# Mutating a helical minibinder against dihydroneopterin aldolase

An arginine stood out on one strand of the site on bacterial 7,8-dihydroneopterin aldolase, its positive charge set near a phenylalanine, a short acidic helix and a proline-containing loop. The binder was a 70-residue, two-helix miniprotein. All structures and binding effects described here came from computation, and none was measured.

Target sequence: MAQDSVRLNDIVLFAHLGVSPAEREVGQRIHLDLEVSASLEKASQTDALGDTVNYEAIYRTVESVVEVSRHKLLETLAGDLIRQILKDYPVDAVRVRIRKPNVPFAGSLASAEVELARTR

Starting binder: GLTEEEFEAIDAVYDQQMRNTFARLARARERNRRRGSPETARRVAEIEEEIAMLQRAYARILARRRRARQ

This is the structural model for those sequences.
Amino acid sequence: MAQDSVRLNDIVLFAHLGVSPAEREVGQRIHLDLEVSASLEKASQTDALGDTVNYEAIYRTVESVVEVSRHKLLETLAGDLIRQILKDYPVDAVRVRIRKPNVPFAGSLASAEVELARTR
Amino acid sequence: GLTEEEFEAIDAVYDQQMRNTFARLARARERNRRRGSPETARRVAEIEEEIAMLQRAYARILARRRRARQ
């Protein structure tokens, strides 16, 4: 497993998630952190874009997956993101955190967060 | 198309989300008044933008409701 990583932090997207159909219709703002594990040693020596992880492409992949998602659970969205990134990119592992800032109950918290990770 | 019962459920979710978000905004504004830091100001702006996004999403739903009633 590679020791190096690329992180995309605090990706802000609008998502149609929720247990009830009404919640999914209204939608909500979510925040995501993404970490992919891959060796960066070659890029650090060559200074060549082809030798590193294409994090702009990964960002667009995340946008596309969230855009079409109509899941009940954050865990399901996180799982879909992990599967798509492992499919499309030559990375060794993926970790996703998703934060939902608007919880459906009264409370003094910044967000509810799920974190999933998978190694190839 | 959405039924009137489904629109009523949507209205209830929207109202609850707006009430919760305005409560969060009030707390964020109070912290910013006390501290006045870039971080606390940024937090206020983030919640204000969340309100704007919810309002825009709801406006699209209201447009669908008007078309369904005609």

Every mutation was made in the binder, and each variant was built on the running best and compared with it.

## Ile10→Leu, Glu49→Asp, Arg64→Met

The predicted affinity of this variant trailed that of the starting design, and no reliable pose emerged. Ile10, on the first helix, had packed against target Ala22 and Glu25. On the second, Glu49 had touched target Arg29, and Arg64 had formed a salt bridge with target Glu25 that methionine could not replace.

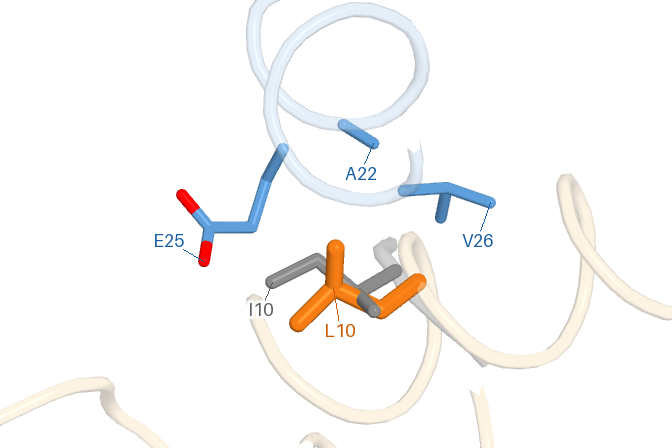
Ile10→Leu beside target Ala22, Glu25 and Val26, with the old side chain gray, the new one orange and target residues blue. Throughout, dashed lines are the polar contacts of just the one model drawn; the text counts only contacts that most of the models share.

## Leu54→Met, Ile61→Lys, Arg64→Glu

Introduced together, these second-helix mutations severely compromised predicted affinity and left the pose uncertain. Leu54 had only grazed the target, but Ile61 had covered target Glu25 and Val26. A charge beside that valine and an acid facing that glutamate were both plausible liabilities.

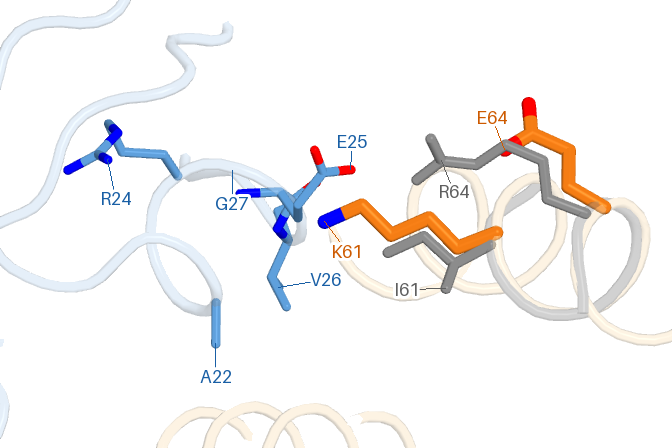
Ile61→Lys and Arg64→Glu, overlaid on the earlier pose, near target Ala22, Arg24, Glu25, Val26 and Gly27.

## Gln17→Trp

This first-helix mutation improved modelled binding and became the running best. Glutamine had packed only against target Asn102. Tryptophan also reached target Glu23, Val26 and Gln28 and hydrogen-bonded to the Val103 backbone, suggesting that its broad ring bridged the target's helix and loop. Binder Asn20 moved its hydrogen bond from target Val103 to Phe105, and binder Glu49 gained a salt bridge with target Arg29.

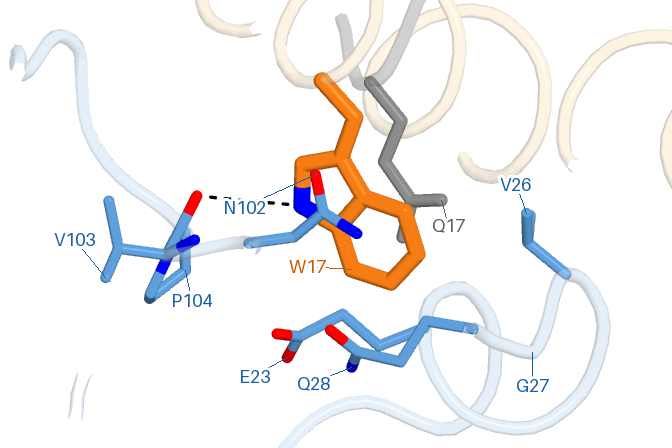
Gln17→Trp among target Glu23, Val26, Gln28, Asn102 and Val103.

## Val13→Ile, Arg60→Ala, Ile61→Leu

Calculations indicated that this set disfavored complex formation. Ile13 kept target Ala22 and Glu23 but lost Val26, so the larger side chain perhaps fitted less well. Ala60 gave up a marginal touch on target Phe14, while Leu61 kept target Val26 and added Glu25.

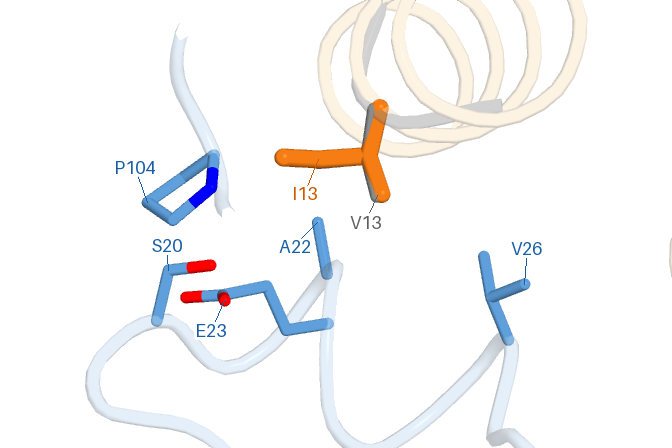
Val13→Ile near target Ala22, Glu23 and Val26.

## Ile10→Val, Trp17→Gln, Arg43→Trp, Glu50→Tyr

This was likely a far poorer binder than the running best, and it could not be placed with confidence. It removed the tryptophan that had helped on its own, shortened Ile10 and replaced Glu50, which had paired with target Arg29. Arg43 had been peripheral.

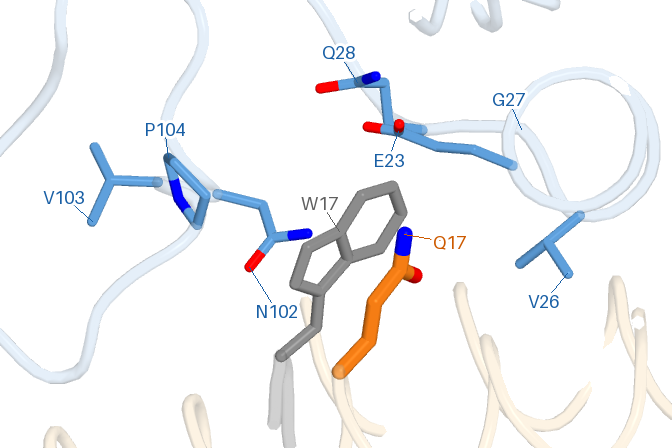
Trp17→Gln near target Glu23, Val26, Gln28, Asn102 and Val103.

## Ala9→Gln

Predicted affinity stayed about the same. Both side chains merely brushed target Ala22 from the edge of the first helix, so the extra length apparently found nothing to grip.

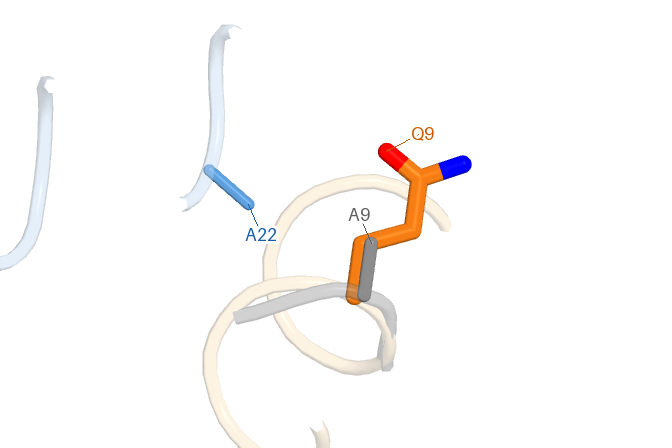
Ala9→Gln beside target Ala22.

## Ile10→Trp, Glu50→Asp, Arg60→Ile, Arg64→Ala

The computed affinity fell far short of the running best's, with no dependable pose. Tryptophan may have crowded target Ala22 and Glu25. The variant also shortened the acid facing target Arg29 and removed the charge paired with target Glu25, leaving several possible causes.

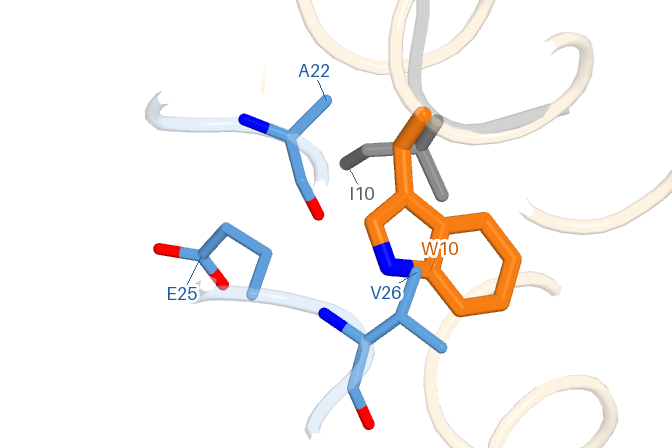
Ile10→Trp, overlaid on the earlier pose, near target Ala22, Glu25 and Val26.

## Trp17→Phe, Arg27→Gln, Met53→Glu

With these mutations, predicted affinity was roughly conserved. Phe17 retained target Val26, Gln28 and Asn102 but lost Glu23 and the backbone hydrogen bond. Gln27 dropped a hydrogen bond to target Ser108. Glu53 still packed on target Phe14 and took over binder Glu49's salt bridge to target Arg29, so losses and gains may have balanced.

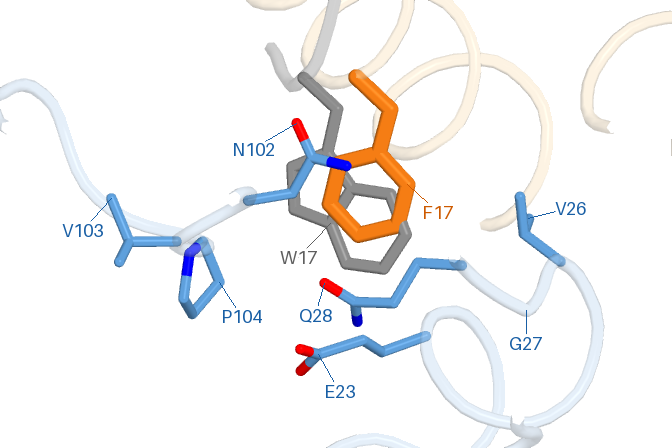
Trp17→Phe among target Glu23, Val26, Gln28, Asn102 and Val103.

## Glu46→Ser

This second-helix mutation did not appreciably move modelled binding. Either residue only skimmed target Arg29, so the acid appeared dispensable here.

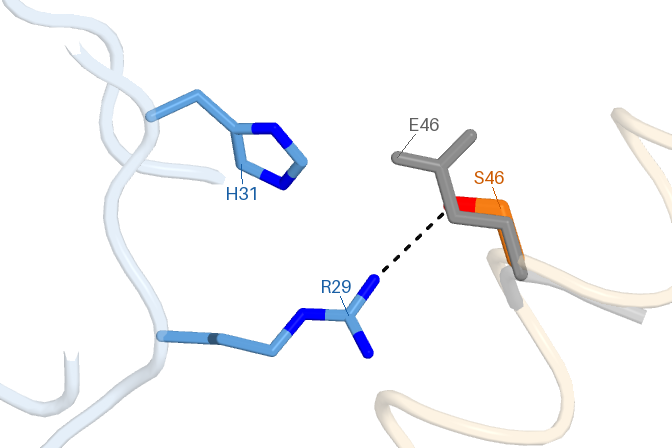
Glu46→Ser near target Arg29 and His31.

## Glu50→Leu, Ala57→Arg, Ile61→Tyr

Calculations found this combination about neutral toward complex formation. Leu50 kept target Pro101 but lost the Arg29 salt bridge, and Tyr61 lost target Val26. Arg57 perhaps compensated by lying against target Phe14 and hydrogen-bonding to the Val26 backbone.

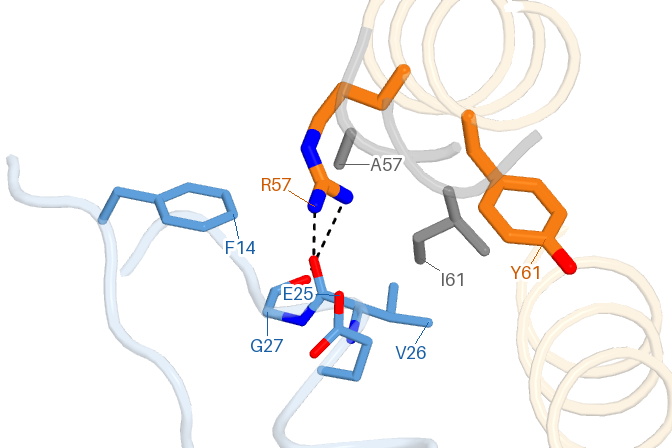
Ala57→Arg and Ile61→Tyr near target Phe14, Glu25, Val26 and Gly27.

## Glu46→Asp, Glu50→Ala, Arg60→Lys

This variant was likely on par with the running best. Binder positions 49 and 50 lost their salt bridges to target Arg29, but Asp46 formed one, along with a backbone hydrogen bond. The arginine thus seemed to accept partners from different helical turns. Lys60 made no lasting contact.

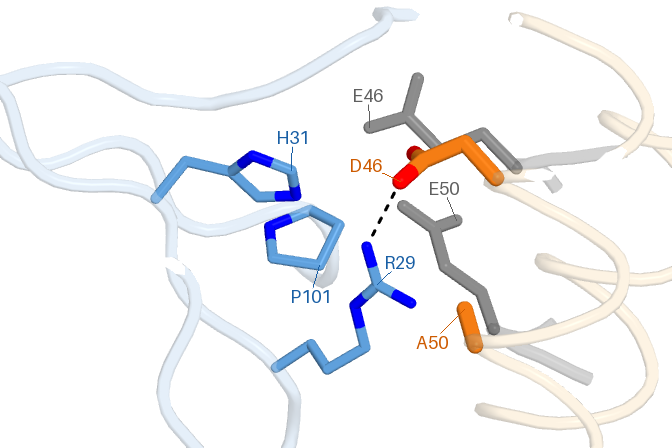
Glu50→Ala and Glu46→Asp near target Arg29, His31 and Pro101.

## Trp17→Leu, Arg27→Lys, Arg60→Pro

Predicted affinity dropped sharply, and the binder's placement was unresolved. Leucine lacked tryptophan's broad ring and hydrogen-bond donor, and Arg27 had bonded to target Ser108. Proline could also have disrupted the second helix.

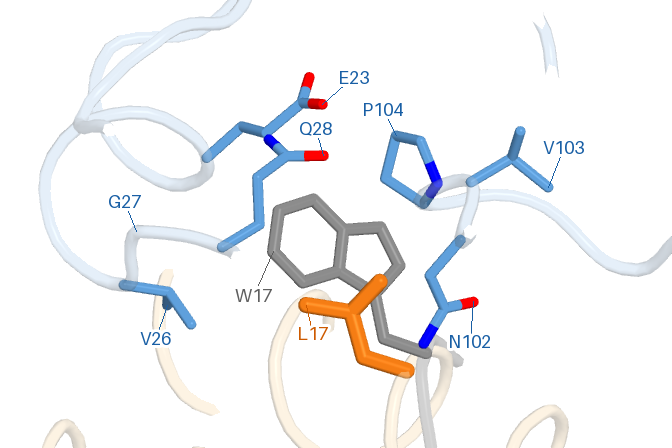
Trp17→Leu near target Glu23, Val26, Gln28, Asn102 and Val103.

## Ile10→Arg, Glu50→Arg, Ala57→Leu

The expected affinity lay below that of the running best. Arg10 gained a salt bridge with target Glu25, Arg50 bonded to the target's Ala110 backbone, and Leu57 packed on target Val26. However, binder positions 49 and 50 both lost target Arg29, possibly through charge repulsion, and binder Met53 left target Phe14.

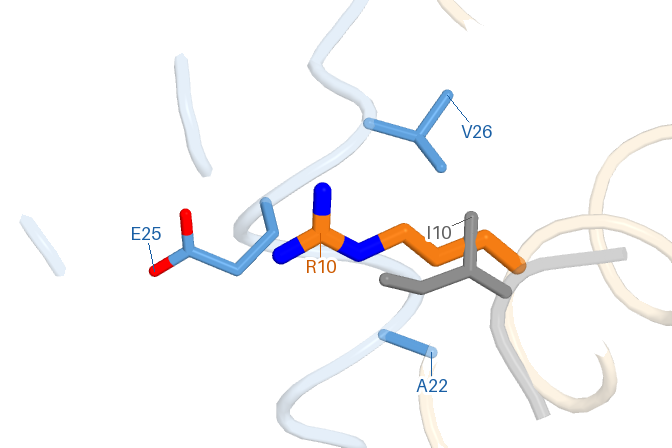
Ile10→Arg beside target Ala22, Glu25 and Val26.

## Arg35→Glu

Reversing this charge left predicted affinity essentially intact. Neither residue, at the end of the first helix, engaged the target.

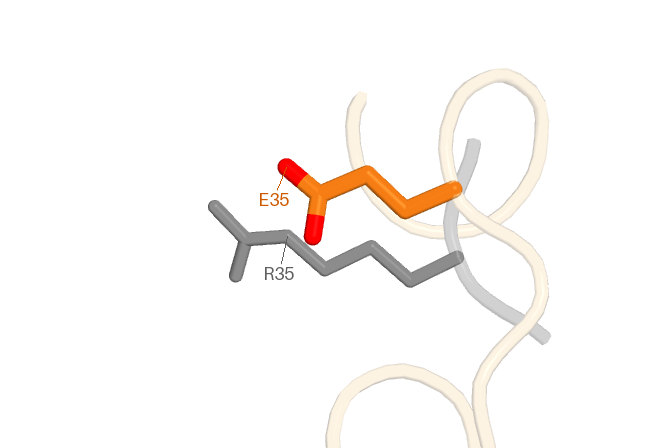
Arg35→Glu, with no target residue close enough to draw.

## Pro38→Arg, Thr40→Ser, Glu46→Ser, Ala52→Gly

These second-helix mutations improved modelled binding, and all were carried forward. Only Ser46 contacted the target, hydrogen-bonding to Arg29, including through the backbone. Since Glu46→Ser alone had been neutral, the others may have altered how the helices sat. Binder Ile10 and Tyr14 gained target Val26 while Trp17 lost it and Gln28. Binder Gln16 bonded to the target's Val103 backbone, and binder Asn20 released target Phe105.

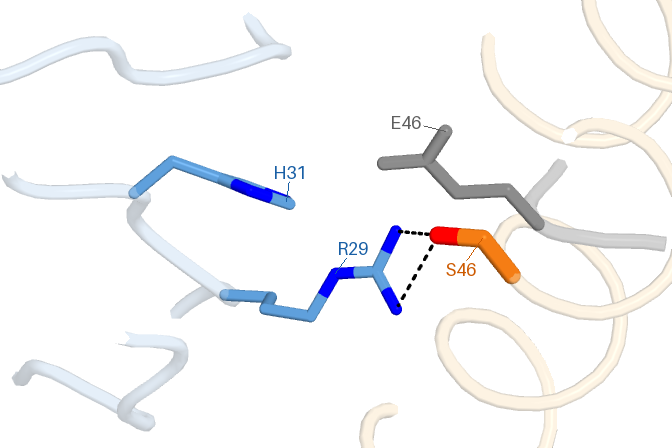
Glu46→Ser near target Arg29 and His31.

## Ala9→Thr, Gln16→Asn, Asn20→Asp, Ala57→Asp

Calculations indicated that this set strongly disfavored complex formation, and the binder adopted a different pose. None of the new residues held a target contact. Asn16 may have been too short to reach the target's Val103 backbone, Asp20 lacked an amide donor, and Asp57 put a charge where alanine had packed on target Phe14.

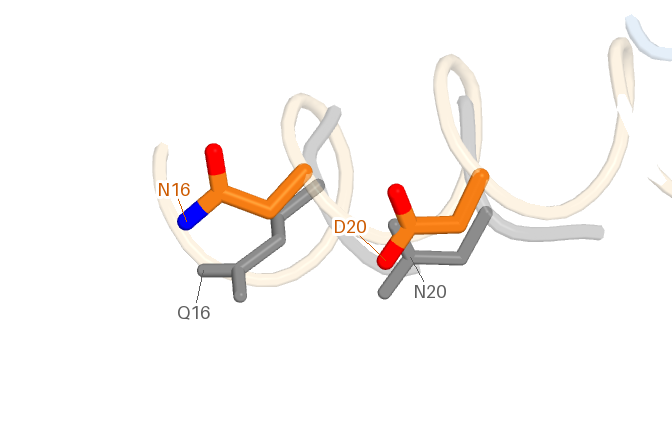
Gln16→Asn and Asn20→Asp, with the old binder overlaid on the new pose and no target residue close enough to draw.

## Leu62→Gln

This was likely a poorer binder than the running best, although neither side chain engaged the target from this second-helix position. The effect was presumably indirect. Binder Ile10 and Tyr14 lost target Val26 and binder Gln16 lost its hydrogen bond, even as Trp17 regained target Val26 and Gln28.

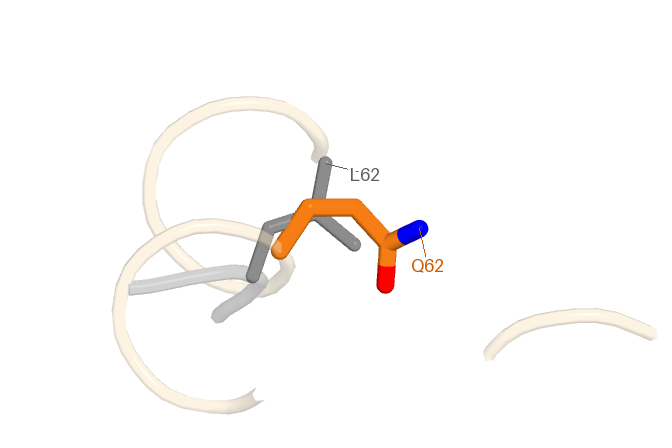
Leu62→Gln, with no target residue near enough to show.

## Phe22→His, Met53→Gln, Leu62→Gln

Predicted affinity went up, and this variant became the running best. Gln53 preserved methionine's packing on target Phe14 and hydrogen-bonded to target Arg29, suiting a spot between a ring and a charge. Binder Ile61 also gained target Glu25. His22 and Gln62 stayed off the interface. Leu62→Gln had hurt alone, so its companions probably mattered, but their contributions were not separated.

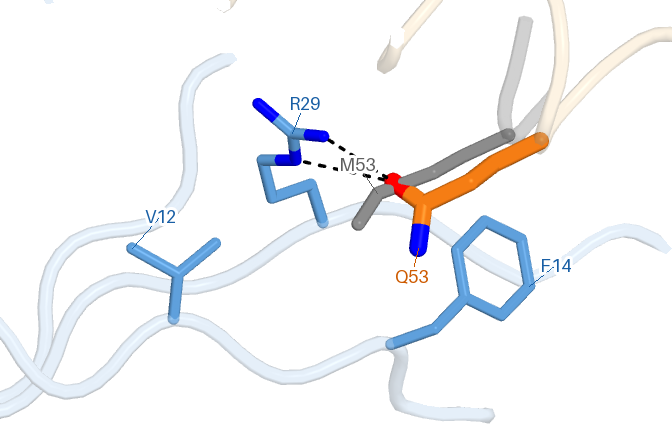
Met53→Gln near target Val12, Phe14 and Arg29.

## Trp17→Phe, Ser46→Glu, Gln53→Glu

The computed affinity trailed the running best's by a wide margin. Phe17 packed extensively but lost tryptophan's hydrogen bond to the target's Gly27 backbone. Glu46 kept only the backbone bond to target Arg29, Glu53 formed a salt bridge with it, and binder hydrogen bonds to the target loop rearranged. Phe17, Glu46 and Glu53 had coexisted without penalty earlier, and the contacts did not readily explain this drop.

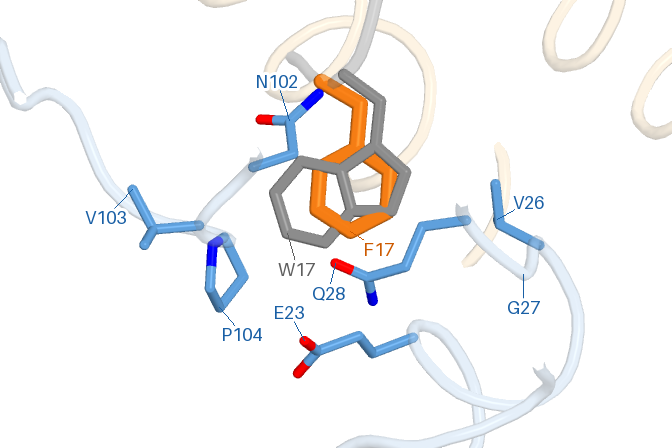
Trp17→Phe among target Glu23, Val26, Gly27, Asn102, Val103 and Pro104.

## What the target wants

The best design carried Gln17→Trp, Phe22→His, Pro38→Arg, Thr40→Ser, Glu46→Ser, Ala52→Gly, Met53→Gln and Leu62→Gln. It was predicted to bind far better than the start, with a confidently modelled interface.

Final binder: GLTEEEFEAIDAVYDQWMRNTHARLARARERNRRRGSRESARRVASIEEEIGQLQRAYARIQARRRRARQ

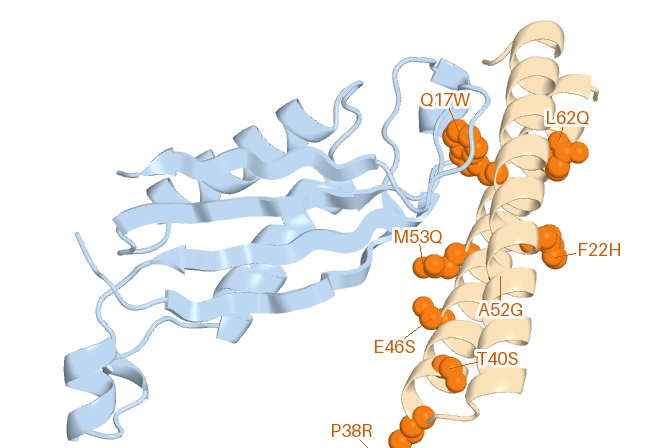
The final complex, with the target pale blue, the binder pale orange and side chains that differ from the start as orange spheres.

The predictions favored a large aromatic at binder position 17, between the target's helix and loop. Tryptophan gave the only gain traced to a single mutation, while phenylalanine depended on context. Around it, the models favored nonpolar packing from binder Ile10, Val13, Tyr14 and Ile61 over target Val26 and its neighbors, and amides at binder positions 16 and 20 bonding to the loop.

On the second helix, the favored design presented polar Ser46 and Gln53 to target Arg29, covered target Phe14 with Gln53, Leu54 and Ala57, and paired Arg64 with target Glu25. Extra salt bridges did not guarantee better predicted binding.

The predictions argued against replacing Ile10 or Arg64, putting a nonaromatic residue at 17, shortening Gln16, adding acids at 20 or 57, or placing proline within the second helix. Most of those warnings rested on combined mutations, so individual blame remained uncertain.